# Side-chain changes in a minibinder against a cupin protein

The target is a bacterial cupin type-2 domain-containing protein.

Target sequence: MSFQTNIIEATKKNKFFRQVLFTGKKSQLVVMSIKKNGEIGEETHDNVEQILFFLRGEGKAILDGVESPITKGDVVIVTPGTKHNFINTGKGALKVYTVYCPPNHIDGRIHKTKKQADKDKEDEEFGHQVQ

Starting binder sequence: NDLLIELDREIASLQSEIASVQQELQDAKERNRRSGGGGSDAEREEEADLEDFIQSLKNELEAVQMERQQARAAAAHGGHHHHHHAAARRQQQ

Structure prediction before any mutation:
Amino acid sequence: MSFQTNIIEATKKNKFFRQVLFTGKKSQLVVMSIKKNGEIGEETHDNVEQILFFLRGEGKAILDGVESPITKGDVVIVTPGTKHNFINTGKGALKVYTVYCPPNHIDGRIHKTKKQADKDKEDEEFGHQVQ
Amino acid sequence: NDLLIELDREIASLQSEIASVQQELQDAKERNRRSGGGGSDAEREEEADLEDFIQSLKNELEAVQMERQQARAAAAHGGHHHHHHAAARRQQQ
Repeated sequence: MSFQTNIIEATKKNKFFRQVLFTGKKSQLVVMSIKKNGEIGEETHDNVEQILFFLRGEGKAILDGVESPITKGDVVIVTPGTKHNFINTGKGALKVYTVYCPPNHIDGRIHKTKKQADKDKEDEEFGHQVQ
Repeated sequence: NDLLIELDREIASLQSEIASVQQELQDAKERNRRSGGGGSDAEREEEADLEDFIQSLKNELEAVQMERQQARAAAAHGGHHHHHHAAARRQQQ
């Protein structure tokens, strides 16, 4: 099944830490909102490449310990095996849309907050089993 | 103007979401009271998570409201020209 959306509008309207919009066979489209003083969280995806598009806000990317600033319009590609985190350093929410290749989250998953995401062991295990 | 319209829509969306999550919190409190388990770690955590989400939405609303205030001020300034050629030419009459 194919999918079409206005990703700018979907990202702006999203208030959740993570919302899966579409899970394809080879890619997964997700929108994220990172609260002030928040972060996505340190992770490594052994078998997943992730492309992050930063729509609004200011932040910091940490890739294998190397820090770089993030601003509106930036794109970051996290290759498999790269230890990464993204921190909101701005005054408002950091608005992101991202593509996982292949899918890294359970289809239709919504995490209102990072705390909910951190407690979702089923979703975490799903991502760890990606081949 | 288009920016002000967009920011007004975002403010309304945030206000609506805050109200919705406040209702969800109230429903959770009522459900947890009726189960007779009020005050369990899981129930406290559920309620605390919703409260944290509400606070994050309120913080985001405040940031957007400040952005709107700045955009309104910029629009008012951009509508003033300190150089009025039309007024000068009318003086020629």

However plausible they look, all structures and binding effects here are computed, not measured.

## 1. Candidate p.Asp49Thr

The change p.Asp49Thr, in the binder's second helix, ranks better than the starting design and is kept. Asp49 forms a salt bridge with target Lys119, whereas threonine rests against target Gln116. Binder Leu50 also gains contact with target Lys112, while binder Ser56 loses contact with target Lys35. Exposed salt bridges compete with water, so the new packing may be worth more than the lost charge pair.

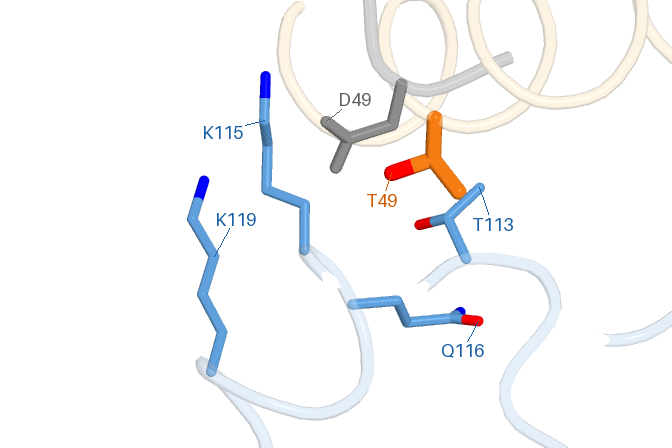
The p.Asp49Thr change, with the old side chain in gray, the new one in orange, and target Thr113, Lys115, Gln116 and Lys119 in blue. Each close-up shows one of several predicted models, with close polar atoms joined by dashes; only those that persist from model to model count as bonds in the text.

## 2. Candidate p.Asp52Thr

One turn along the helix, p.Asp52Thr ranks far worse than the best design so far and is dropped. Asp52 pairs with target Lys115; with threonine, the calculation cannot place the binder reliably. The negative charge probably matters here, even though the same substitution helps at position 49.

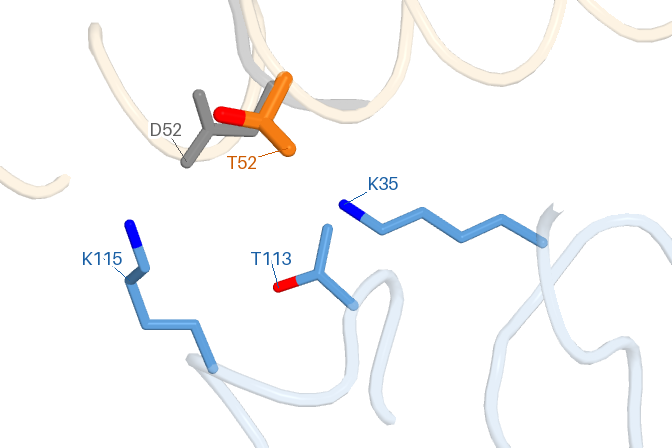
The p.Asp52Thr variant laid onto the earlier design's pose, beside target Lys35, Thr113 and Lys115.

## 3. Candidate p.Asp52Glu/p.Met66Glu

With p.Asp52Glu/p.Met66Glu, both in the second helix, the modelled interface improves, and both changes are carried forward. Binder residue 52 trades its salt bridge to target Lys115 for one to Lys35, and it lies against target Thr113. Residue 66 has no lasting target contact in either form. Glutamate keeps aspartate's charge and reaches farther, which could explain the gain, but neither change is tested alone.

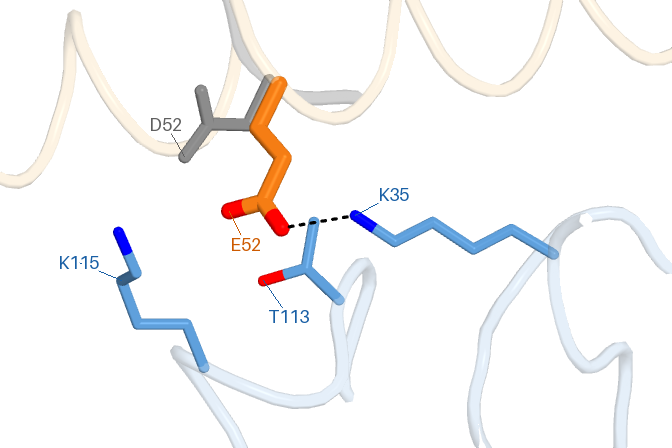
The p.Asp52Glu change with target Lys35, Thr113 and Lys115.

## 4. Candidate p.Glu24Lys

Reversing a charge in the first helix, p.Glu24Lys leaves the ranking essentially unchanged and is not kept. In the best design so far, Glu24 only grazes target Lys112, and lysine finds no consistent partner. So marginal a contact seems to contribute little.

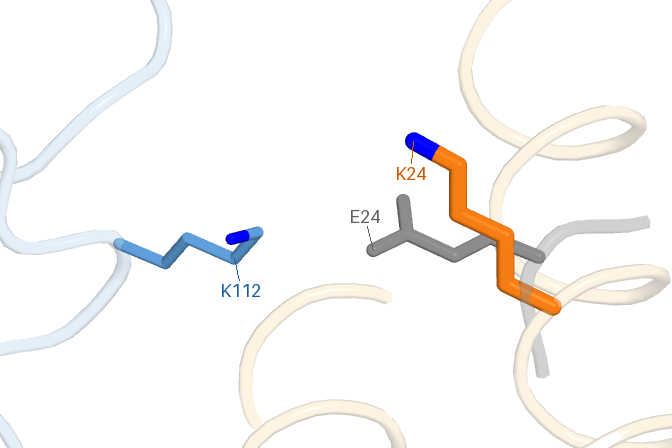
The p.Glu24Lys change near target Lys112.

## 5. Candidate p.Gln93Val

At the binder's C-terminal tip, p.Gln93Val is about equal by the score and is set aside. Glutamine has no stable contact, while valine leans against target Arg56 and the binder's pose shifts. A new contact need not bring a gain, perhaps especially at a chain end, which is often mobile.

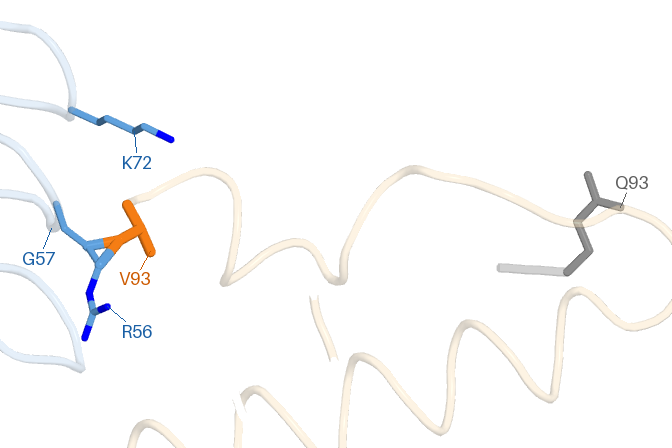
The p.Gln93Val change, with the old binder laid onto the new pose, near target Arg56, Gly57 and Lys72.

## 6. Candidate p.Phe53Gln

The second-helix change p.Phe53Gln is predicted to bind far worse, so phenylalanine stays. Its ring nestles against target Lys15, Phe16 and Lys112, of which glutamine retains only Lys112. Binder Thr49 and Leu50 also lose their respective contacts with target Gln116 and Lys112. Lysine has a long hydrocarbon stem beneath its charge, so these target lysines and Phe16 probably offer a nonpolar patch that a polar amide covers poorly.

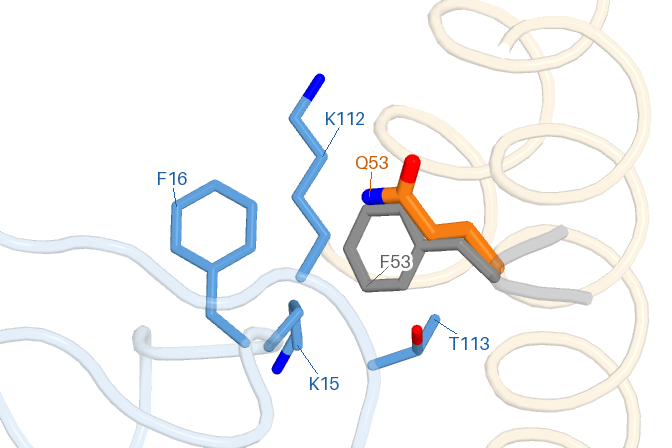
The p.Phe53Gln change among target Lys15, Phe16, Lys112 and Thr113.

## 7. Candidate p.Glu17Arg

The calculation is indifferent to p.Glu17Arg in the first helix, and Glu17 remains. Either side chain merely brushes target Lys15 and Phe16. Elsewhere, binder Glu45 gains packing against target Lys119, and binder Glu60 gains a salt bridge to target Lys15, yet these additions do not lift the ranking.

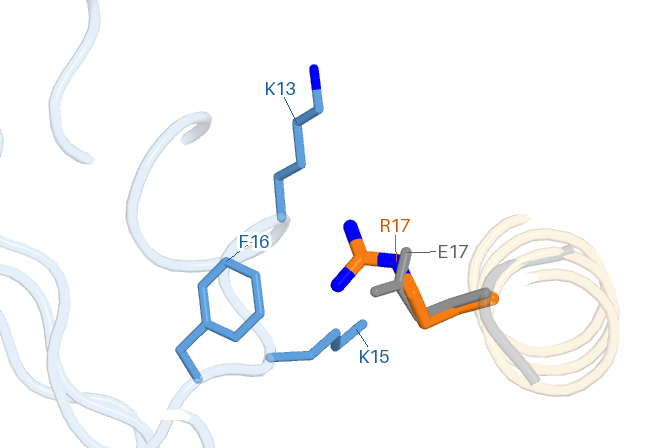
The p.Glu17Arg change beside target Lys13, Lys15 and Phe16.

## 8. Candidate p.Glu10Asp/p.Phe53Tyr

Altering both helices, p.Glu10Asp/p.Phe53Tyr ranks about level with the best design so far and is not adopted. The shorter acid at binder position 10 still pairs with target Arg56, and tyrosine preserves the ring's contacts with target Lys15, Phe16 and Lys112. Set beside the glutamine result, this suggests that an aromatic ring is what counts at position 53.

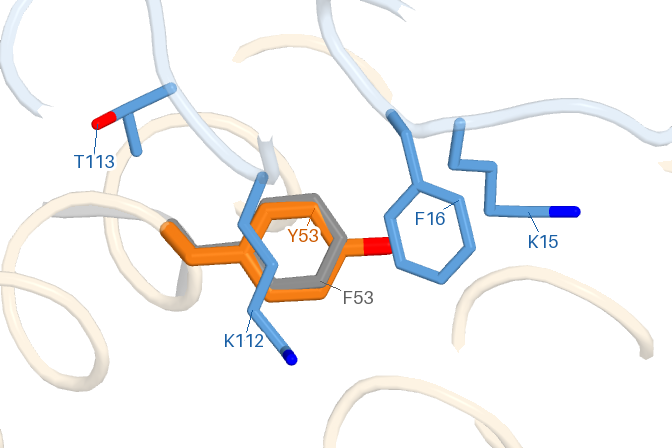
The p.Phe53Tyr change among target Lys15, Phe16, Lys112 and Thr113.

## 9. Candidate p.Ser13Asp/p.Glu45Asp/p.Gln92Ser

The combination p.Ser13Asp/p.Glu45Asp/p.Gln92Ser is favored by the calculation and becomes the best design so far. In the first helix, residue 13 goes from skimming target Lys15 to skimming target Lys13. In the second, residue 45 keeps its salt bridge to target Lys119, and residue 92 remains without a regular partner. Extra negative charge near lysines may help, but the contacts neither explain the gain clearly nor single out one change.

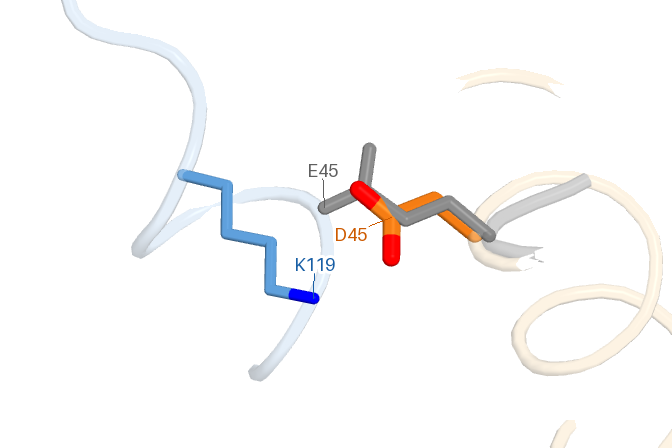
The p.Glu45Asp change with target Lys119.

## 10. Candidate p.Glu17Gln/p.Glu60Lys

Under p.Glu17Gln/p.Glu60Lys, the modelled interface deteriorates sharply, and both changes are discarded. Beforehand, binder Glu17 lightly touches target Lys15 and Phe16, while Glu60, in the second helix, sits against target Ala93 and pairs with target Lys95. Afterward, no trustworthy binding arrangement emerges. Because position 17 tolerates arginine, repulsion between binder Lys60 and target Lys95 is the likelier cause, although it is not isolated.

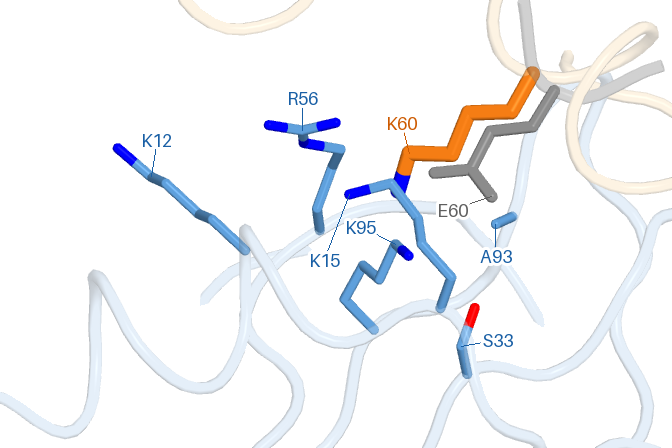
The p.Glu60Lys change, with the variant laid onto the earlier design's pose, near target Lys15, Ala93 and Lys95.

## 11. Candidate p.Leu57Met

In the second helix, p.Leu57Met is predicted to bind better and is retained. Both leucine and methionine lie against target Lys15, and binder Asp13 now forms a salt bridge with that same lysine. Unbranched and flexible, methionine may fit along the lysine's stem in a way that lets its charged tip meet the aspartate.

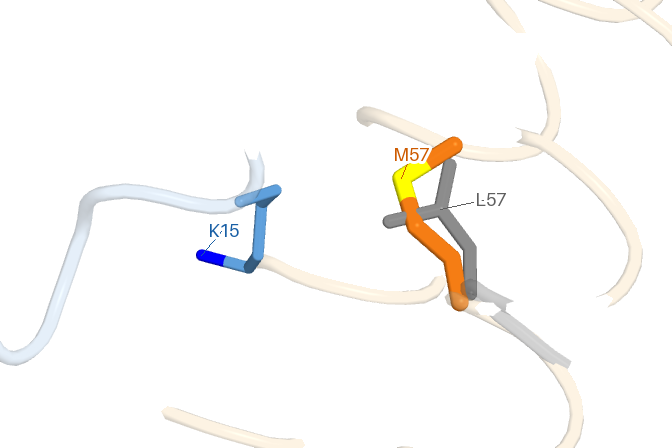
The p.Leu57Met change beside target Lys15.

## 12. Candidate p.His77Arg/p.Arg89Trp/p.Gln93Val

Toward the binder's C-terminus, p.His77Arg/p.Arg89Trp/p.Gln93Val makes no appreciable difference to the ranking and is left behind. None of these positions engages the target steadily before or after, which probably explains their tolerance. Binder Val93 does not repeat its earlier contact with target Arg56.

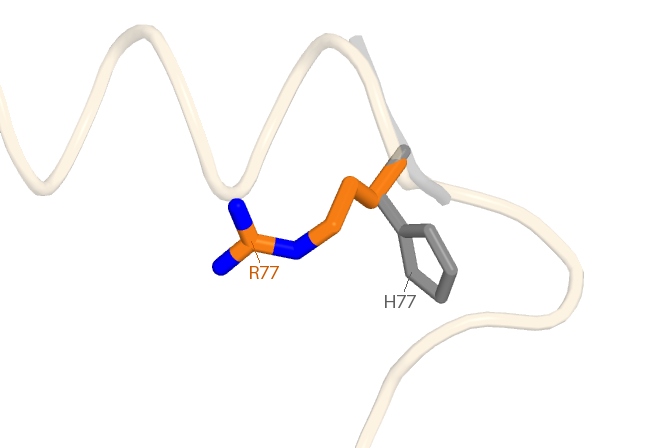
The p.His77Arg change, with no target residue close enough to be drawn.

## 13. Candidate p.Ser56Thr

The second-helix change p.Ser56Thr is neither favored nor disfavored, so serine stays. In the best design so far, Ser56 again touches target Lys35, and threonine does likewise, suggesting room for an extra methyl group. A salt bridge also appears between binder Arg9 and target Glu9, without evident benefit.

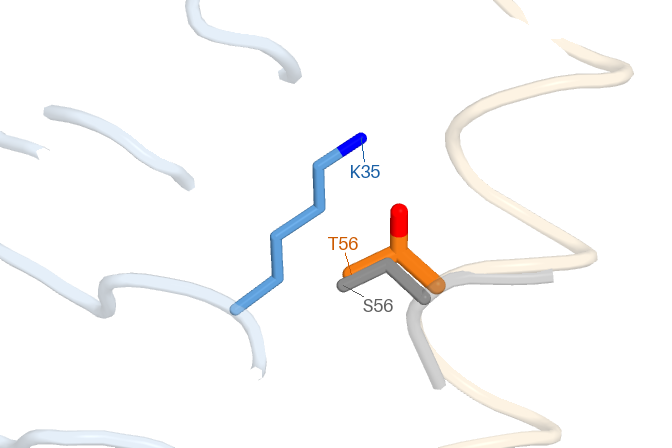
The p.Ser56Thr change next to target Lys35.

## 14. Candidate p.Arg9Glu/p.Arg89Trp

With a change in each helix, p.Arg9Glu/p.Arg89Trp is inferior by the score and is rejected. Neither position holds a persistent target contact in either form, so direct contacts do not explain the loss. The binder's new Glu9 might repel the target's Glu9, but that remains a guess.

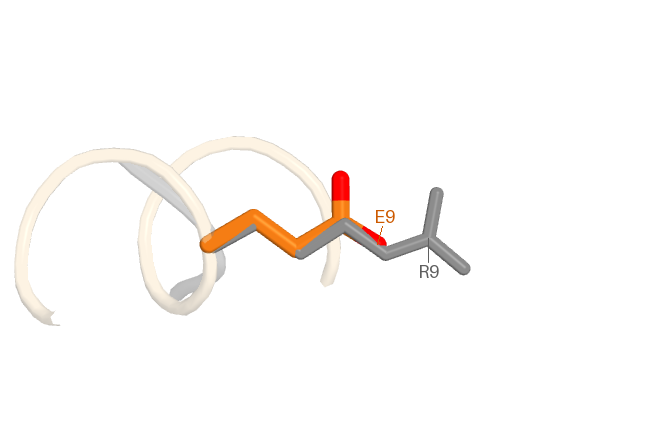
The p.Arg9Glu change, with no target residue near enough to show.

## 15. Candidate p.Ala48Glu

Adding an acid to the second helix, p.Ala48Glu ranks about the same and is not carried forward. Alanine has no regular partner, whereas glutamate forms a salt bridge with target Lys115. The cost of shedding water and restraining flexible side chains may cancel the attraction.

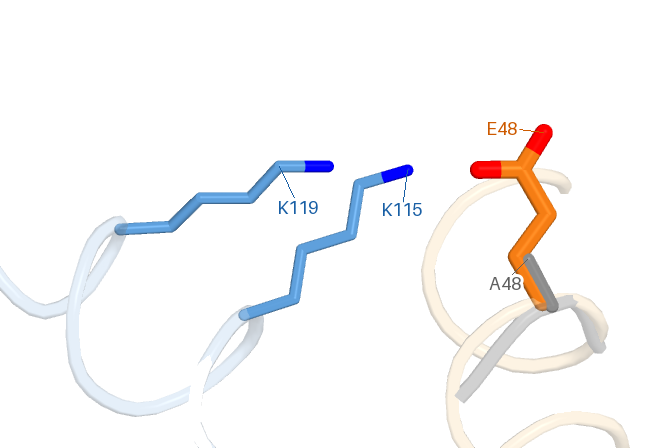
The p.Ala48Glu change with target Lys115 and Lys119.

## 16. Candidate p.Ser56Tyr

Also in the second helix, p.Ser56Tyr is strongly disfavored by the calculation and is dropped. Tyrosine keeps serine's contact with target Lys35 and adds a hydrogen bond to target Ser33, so the contacts alone do not account for the decline. Since serine and threonine are both tolerated, the bulky ring may crowd the interface.

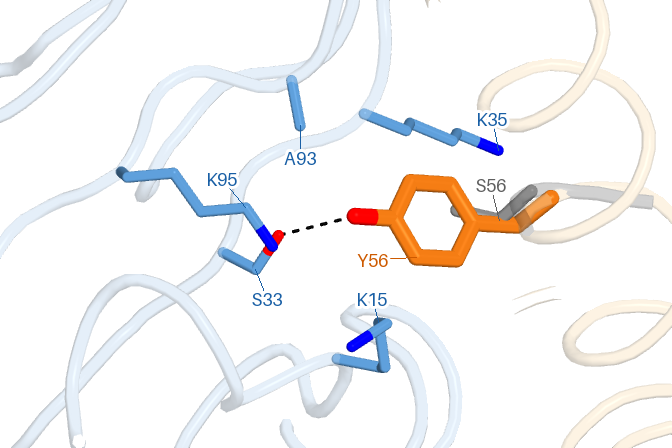
The p.Ser56Tyr change amid target Lys15, Ser33, Lys35, Ala93 and Lys95.

## The final design and what the predictions favor

The best design overall is candidate 11, which ranks far better than the start and has a confidently predicted interface. It carries p.Ser13Asp/p.Glu45Asp/p.Asp49Thr/p.Asp52Glu/p.Leu57Met/p.Met66Glu/p.Gln92Ser.

Final binder sequence: NDLLIELDREIADLQSEIASVQQELQDAKERNRRSGGGGSDAERDEEATLEEFIQSMKNELEAVQEERQQARAAAAHGGHHHHHHAAARRQSQ

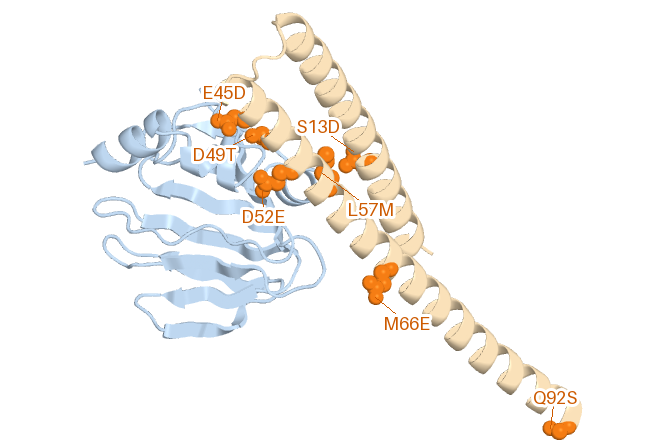
The whole final complex, with the target in pale blue, the binder in pale orange and the side chains that differ from the start as orange spheres.

Against this lysine-rich site, the predictions favor a binder that covers the lysines' stems and pairs with their charges. The second helix supplies most of the packing. Binder position 53 calls for an aromatic ring, phenylalanine or tyrosine, against target Lys15, Phe16 and Lys112. Methionine is preferred to leucine at 57, where it joins binder Leu14 around target Lys15. Threonine is preferred to aspartate at 49, where it meets target Lys112 and Gln116 next to binder Leu50.

Acidic binder residues surround this core. The evidence is strongest for position 52, where glutamate pairs with target Lys35, and less direct for Glu60, which pairs with target Lys95. In the final model, binder Asp13 and Asp45 form salt bridges with target Lys15 and Lys119 respectively, binder Glu6 with target Lys12, and binder Glu10 and Glu67 with target Arg56.

The predictions argue against losing the ring at binder position 53, removing the charge at 52, replacing a small side chain at 56 with one as bulky as tyrosine and, probably, reversing the charge at 60. Extra contacts at the rim or chain end earn little by themselves. What the calculation favors is a closely fitted, aromatic-centered patch with acids placed to meet the surrounding lysines.